User: The target is a TypA/BipA C-terminal domain-containing protein from Actinomycetota: MIADRAGVVTPFAMINLQERGSFFVQPTSEVYEGMIVGENSRADDMEVNITKEKKLTNMRAASSDTFENLTPPRNLTLEEFLEFAREDECVEVTPESIRIRKVILDANERMRASRSRARA

The starting minibinder is: QYHYYDVEFENEEDAKEFEKISKKFFDENVEKDEDKGIYALSKKKLVDFVKENLKLLAKAKWKSYSEDPVMKKLYSQIEIALRKILKENQ

Structure prediction before any mutation:
């Protein structure tokens, strides 16, 4: 699962996506386009809006409470991220965290690179 | 026994060569954002480095020690990946 934009992870987005796989991020995490935010249950890459907010269609009902059953995120070690990473991916190390991203962050550029490889 | 970073070699020439190629690899292939303390390494570049230096790396005894916490994480990642690639190519 690849983040399609910069922003902050929301519980709403995670609830809607958790049937597709497991997450490496949690609500309040900052993400950017091309960041790998989870493992897809299928073998293919999937671009997702992990920052999607719940739209309020009625201002007086803004506090509507729902039972959210978020699957806990997977907390991978450095070793596990290296094993998970593909050859078109990078591991990033920061003082606070370890994360993974595509080498080519822009989705359109990634698509063009893939089509060039297929024609050769 | 000759030690360089977290890796041990039986002779000094191999240890010096490992130091040289590792420093060059790190300097050329790790993206750095010093303002944020972010270090990034491509999986492909790591795999290519191991394949190009397999003969030397196969002689190494691997131990993980580093004084810098960020560099310790990066060297541990490099070491683990090298061990897995060496195992698959032996």
């Amino acid at each position: 699962m690849i983040a399609d934009r910069a922003g902050v992870v929301t519980p709403f987005a995670m609830i809607n996506l958790q049937e597709r796989g497991s997450f490496f991020v949690q609500p309040t995490s900052e993400v950017y386009e091309g960041m790998i935010v989870g493992e897809n249950s299928r073998a293919d890459d999937m671009e997702v809006n992990i920052t999607k907010e719940k739209k309020l269609t009625n201002m007086r009902a803004a506090s509507s409470d729902t039972f959210e059953n978020l699957t806990p995120p997977r907390n991978l070690t450095l070793e596990e991220f290296l094993e998970f990473a593909r050859e078109d991916e990078c591991v990033e190390v920061t003082p606070e965290s370890i994360r993974i991203r595509k080498v080519i962050l822009d989705a359109n550029e990634r698509m063009r690179a893939s089509r060039s490889r297929a024609r050769a | 026994q000759y030690h360089y970073y977290d890796v041990e070699f039986e002779n000094e020439e191999d240890a010096k060569e490992f130091e040289k190629i590792s420093k060059k690899f790190f300097d050329e292939n790790v993206e750095k954002d010093e303002d944020k303390g972010i270090y990034a390494l491509s999986k492909k570049k790591l795999v290519d480095f191991v394949k190009e230096n397999l003969k030397l790396l196969a002689k190494a005894k691997w131990k993980s020690y580093s004084e810098d916490p960020v560099m310790k994480k990066l060297y541990s990642q490099i070491e683990i990946a090298l061990r897995k690639i060496l195992k698959e190519n032996q």

Where do they meet?

Expert: A binder strand pairs with the target's strand at V91 and V93. Binder helices meet the target's A85–E87 loop and its helix at L78, E79, L82 and E83. All structures and outcomes here are predictions, not laboratory measurements.

User: Taking the best design so far as the parent, does G37->I + Y39->V weaken or strengthen predicted association?

Expert: On the binder's pairing strand, G37 grazes target V93, T94 and P95, while Y39 shares a backbone hydrogen bond with V93. Predicted association weakens. No reliable pose emerges; isoleucine may crowd the space around glycine.

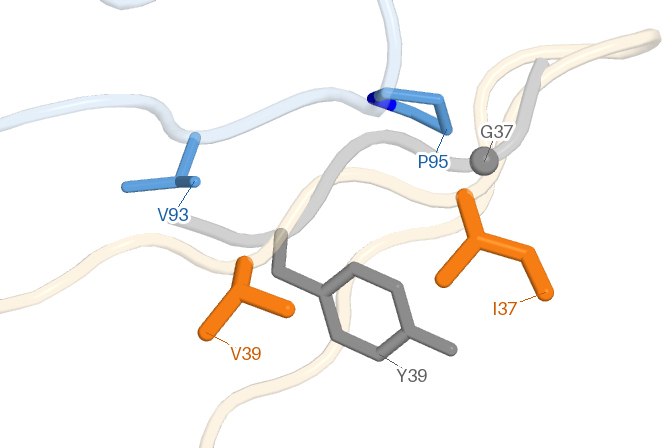
G37->I + Y39->V near target V93 and P95, with old side chains gray, new ones orange and target residues blue. The close-ups each come from a single predicted structure, whose polar contacts are dashed; the discussion ignores those that don't recur across predictions.

User: Is Y39->F + L41->R expected to bind less or more avidly?

Expert: Y39 and L41 pair with the backbone of target V93 and V91. The mutant is predicted to bind less avidly. Its placement is uncertain, but arginine may suit those nonpolar valines poorly.

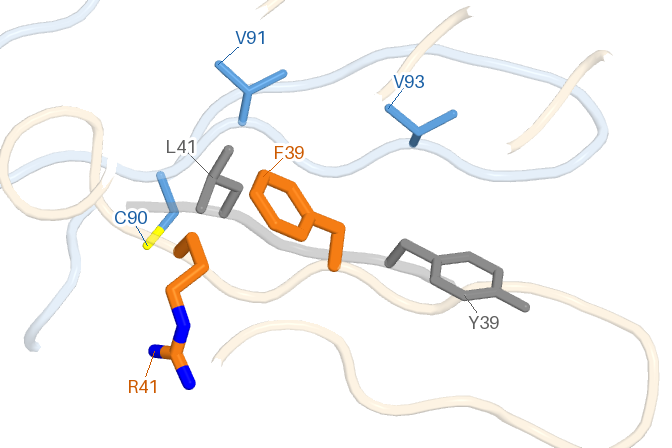
Y39->F + L41->R overlaid on the parent's pose, by target C90, V91 and V93.

User: Is I38->V + K43->E predicted to bind better or worse?

Expert: I38 rests against target E92 and T94. Helical K43 lies along the target's loop, hydrogen-bonding to the backbone of L82, A85 and E89. Modelled binding is far worse, with no dependable pose. Backbone carbonyls that welcome lysine would plausibly repel glutamate.

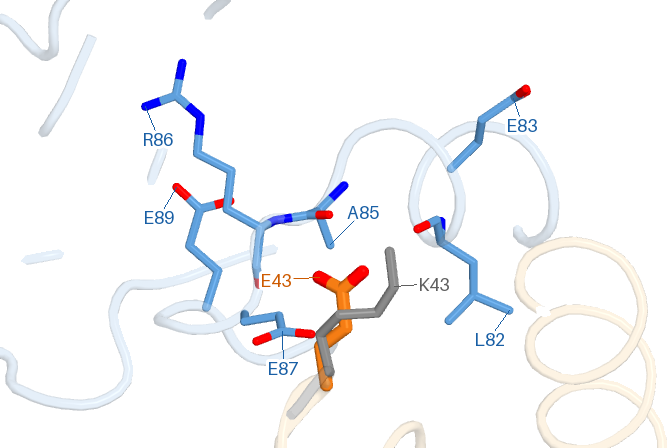
K43->E overlaid on the parent's pose, by target L82, A85 and E89.

User: Characterise the effect of Y39->K + K43->D.

Expert: Y39 bonds to target V93, and K43 grips the loop. The predicted effect is strongly unfavourable. Docking is unresolved, though aspartate near target E87 and E89 could cause repulsion.

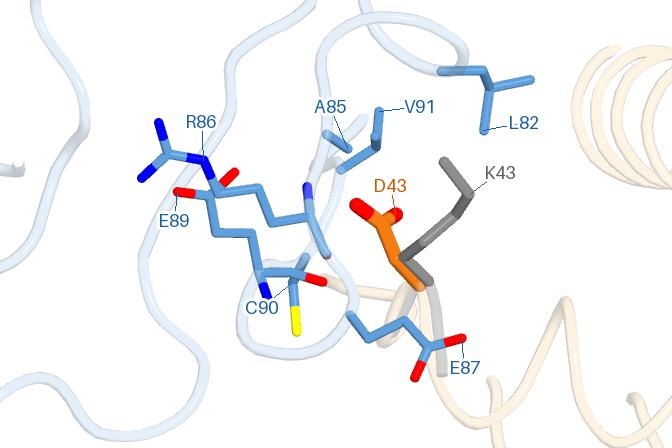
K43->D overlaid on the parent's pose, by target A85, E87 and E89.

User: Is E31->Q + L41->K expected to loosen the hold?

Expert: E31, on another binder strand, forms a salt bridge with target R101; L41 pairs with V91. Yes, the predicted hold loosens greatly, leaving no trustworthy pose. Neutralising the bridge and adding charge beside valine may both cost.

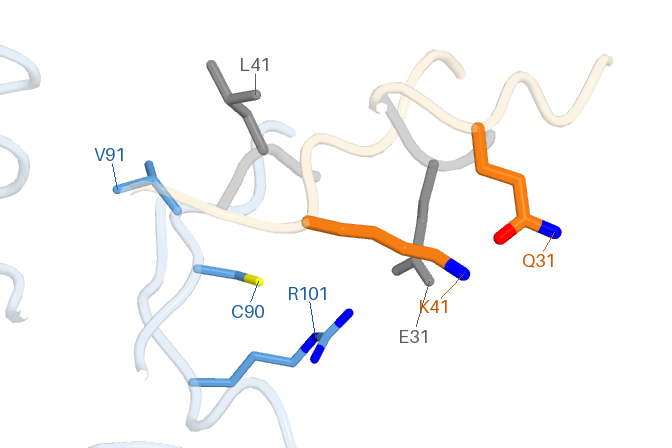
E31->Q + L41->K overlaid on the parent's pose, by target V91 and R101.

User: Does E31->R + L74->P weaken or strengthen modelled association?

Expert: E31 bridges to target R101, and helical L74 leans on V93. It does neither, by prediction. Neither new residue keeps a steady contact. The pose shifts: binder A40 leaves target E92, while binder Q77 and I80 gain target V93 and L78, perhaps compensating. The parent stays.

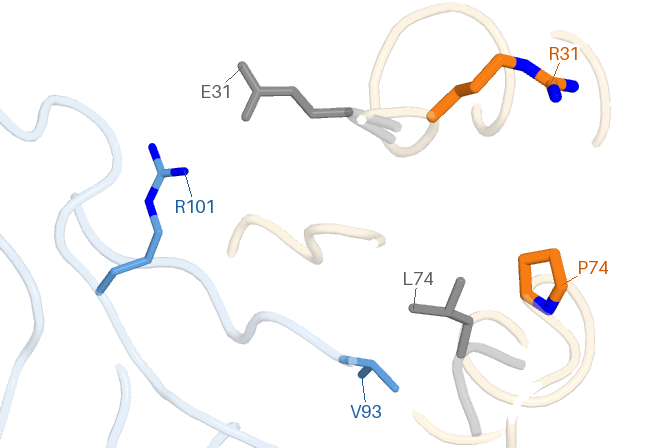
E31->R + L74->P with target V93 and R101.

User: Is K43->F + Q77->F expected to bind less or more avidly?

Expert: K43 holds the target's loop, and helical Q77 touches target L78. Predicted avidity is about equal, so neither mutation is kept. Both rings reach target L82 and V91, with F43 also meeting I100 and F77 meeting I98. Nonpolar packing may offset the lost hydrogen bonds.

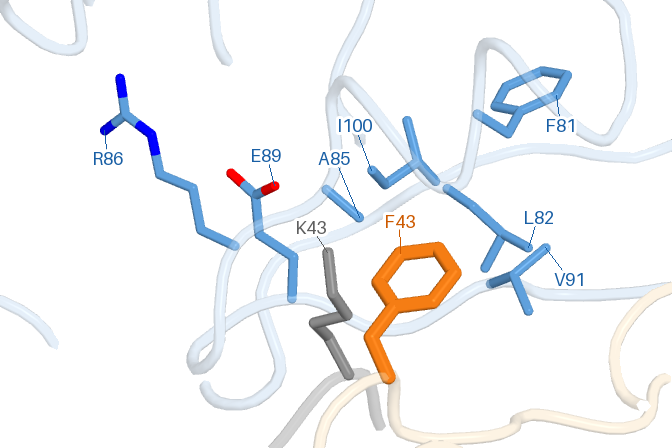
K43->F among target L82, A85, V91 and I100.

User: Would K36->M + L41->M be predicted to bind better or worse?

Expert: K36, in a binder loop, brushes target P95; L41 pairs with V91. Computed binding is worse. Without a credible pose, contacts cannot explain why.

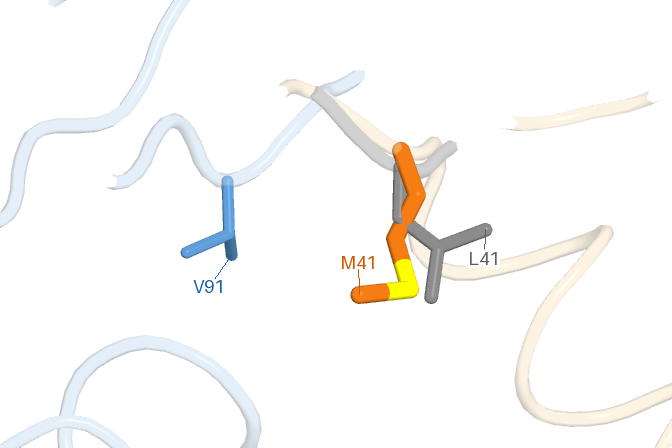
L41->M beside target V91.

User: Characterise the effect of G37->T + K43->D.

Expert: G37 skims target V93–P95, and K43 bonds to backbone around the loop. Predicted binding suffers. The pose is uncertain, but an acid facing an acidic loop is again suspect.

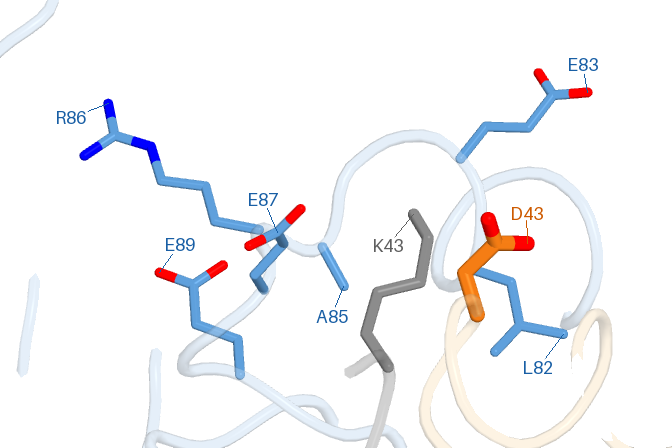
K43->D near target E83, E87 and E89.

User: Would E31->K + G37->L loosen the predicted hold?

Expert: E31 pairs with target R101, while G37 sits lightly against V93–P95. Yes, the modelled hold loosens sharply, with no settled pose. Since an earlier mutant tolerates a positive residue at 31, leucine's bulk may matter more.

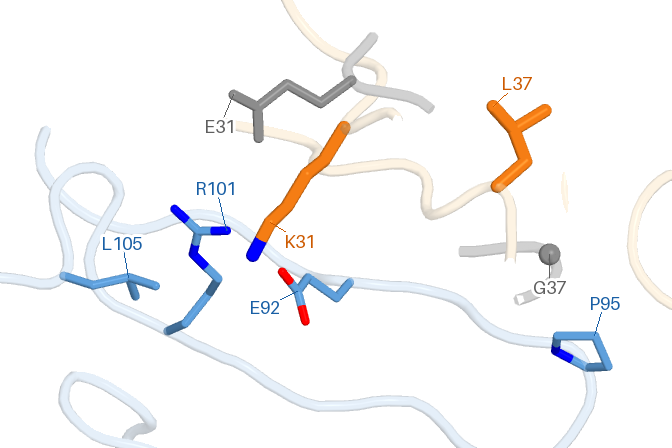
E31->K + G37->L with target E92, P95 and R101.

User: Does K44->Y + I80->N weaken or strengthen computed association?

Expert: From separate binder helices, K44 touches target E87 and I80 touches target E79. Predicted association weakens greatly. No clear pose remains; losing either a complementary charge or a nonpolar surface could be responsible.

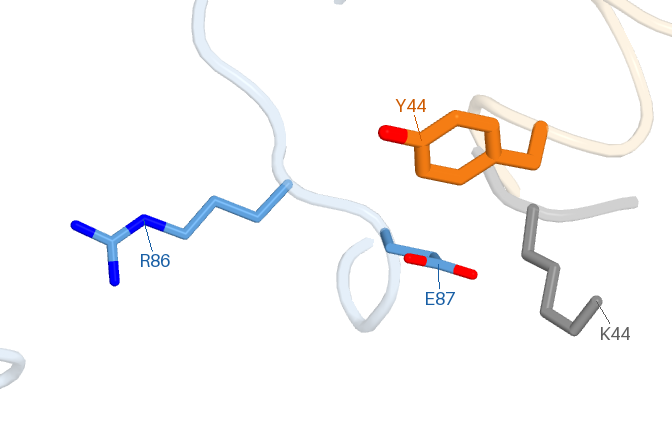
K44->Y beside target R86 and E87.

User: Is I38->Y + S42->L expected to bind less or more avidly?

Expert: Along the binder strand, I38 covers target E92 and T94, and S42 grazes E87, E89, C90 and V103. Less avidly, the prediction says. Placement is unreliable, but the larger side chains may obstruct strand pairing.

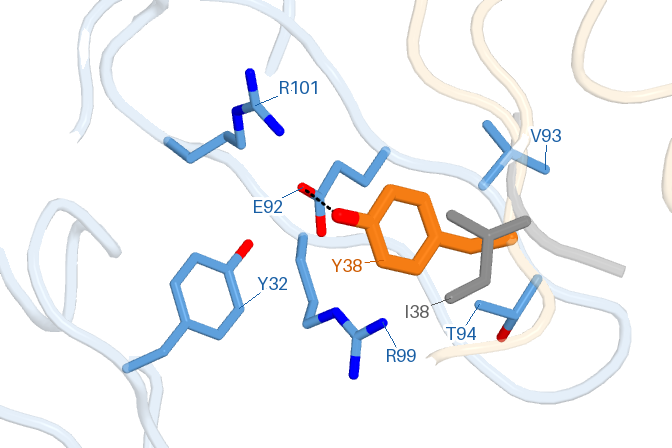
I38->Y near target E92, T94, R99 and R101.

User: Is D6->E + G37->N predicted to bind better or worse?

Expert: D6, in a binder loop, has no stable target contact; G37 only skims V93–P95. Predicted binding is far better, and this mutant becomes the parent. N37 nestles against target P95, binder P69 and V70 close onto the T94–P95 patch, and K43 loses target E87. E6 still makes no steady contact, so N37 seems the likelier cause, though it is never tested alone.

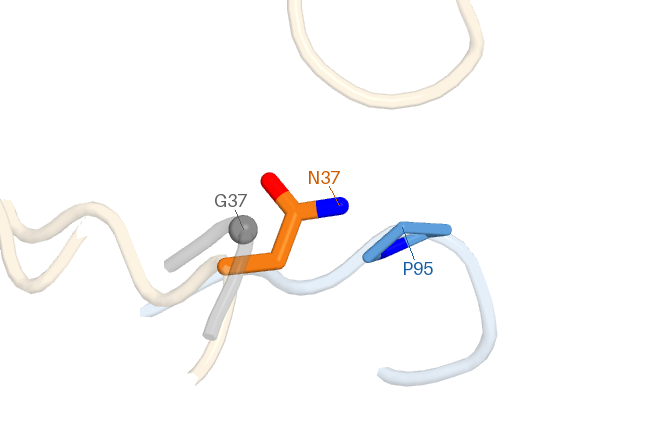
G37->N beside target P95.

User: Characterise the effect of Y39->R + L46->I.

Expert: Y39 pairs with target V93, and helical L46 brushes L82. Predicted binding suffers badly. Both contacts persist and binder L74 gains target V93, but Q77 loses target L82. These modest shifts hardly explain so large a drop.

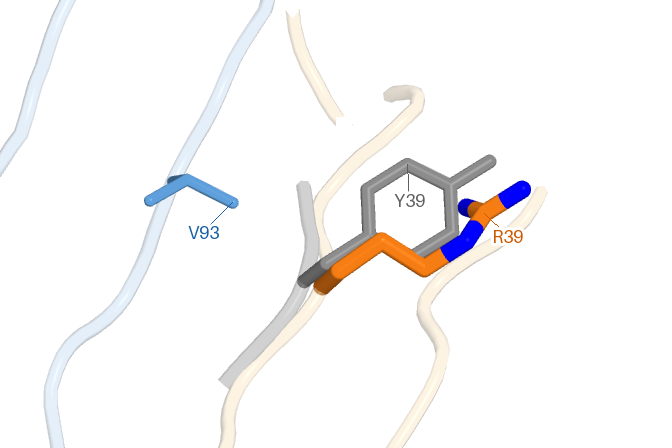
Y39->R beside target V93.

User: Would Y39->R + Q77->M loosen the modelled hold?

Expert: Y39 pairs with target V93, and in this parent Q77 lies against target L78, L82 and V91. No, the predicted hold tightens, and both mutations carry forward. R39 keeps the backbone bond, M77 meets the same residues, and K43 regains target E87. Flexible, nonpolar methionine probably suits that greasy patch better than an amide does. R39 appears in both a loss and a gain, so its contribution is unclear.

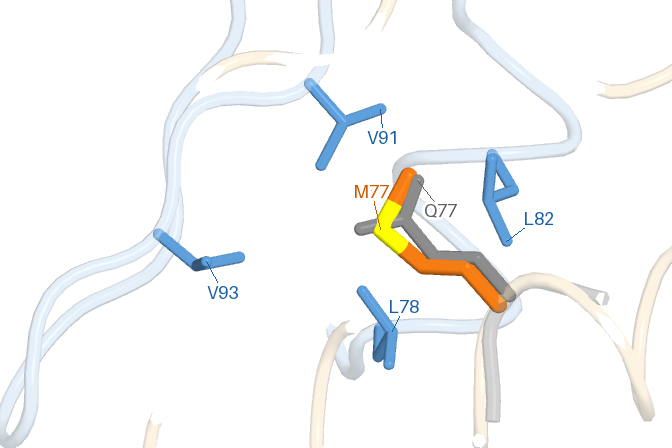
Q77->M among target L78, L82, V91 and V93.

User: Does L41->F + S76->N weaken or strengthen predicted association?

Expert: L41 pairs with target V91, and helical S76 just reaches target L78. Computed association weakens greatly. F41 keeps the bond and adds packing against V91, and binder V70 gains target V93, but M77 loses target L78. The ring may disturb the helix's fit, although N76 could too.

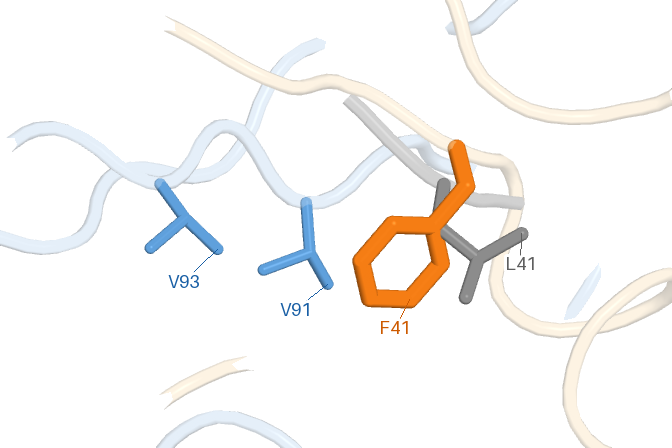
L41->F beside target V91 and V93.

User: Which design comes out best, and what does this target want?

Expert: The best carries D6->E + G37->N + Y39->R + Q77->M and is predicted to bind far better than the start, with a confidently modelled interface: QYHYYEVEFENEEDAKEFEKISKKFFDENVEKDEDKNIRALSKKKLVDFVKENLKLLAKAKWKSYSEDPVMKKLYSMIEIALRKILKENQ

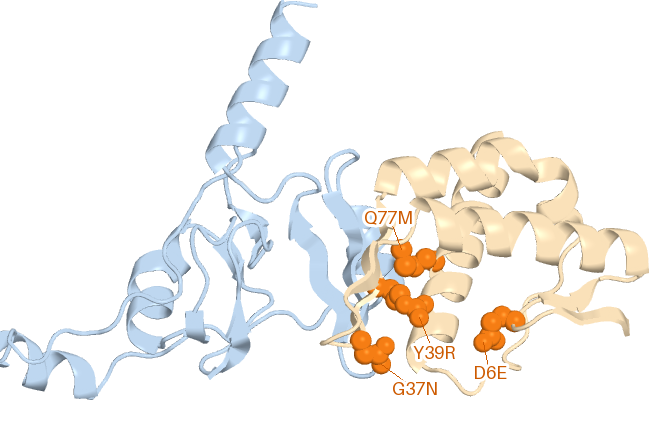
The final complex, target pale blue and binder pale orange, with side chains changed from the start as orange spheres.

The predictions favour a binder strand whose positions 39 and 41 pair through their backbones with target V93 and V91, with I38 and A40 resting on E92. Leucine is the safest choice at 41. Around target T94 and P95, they favour a compact asparagine at 37, supported by binder P69, V70 and K73. Over target L78, L82 and V91, they favour nonpolar side chains such as the binder's M77 and I80.

Lysine at 43 suits the target's backbone carbonyls, though a mutant with phenylalanine there holds level. Binder E31 and K84 add salt bridges to target R101 and E83, the former apparently dispensable in a shifted pose.

The predictions disfavour mutants with acids at 43, charged or aromatic residues at 41, isoleucine, leucine or threonine at 37, or asparagine at 80. Because the mutations come in pairs, each single-position preference remains an inference.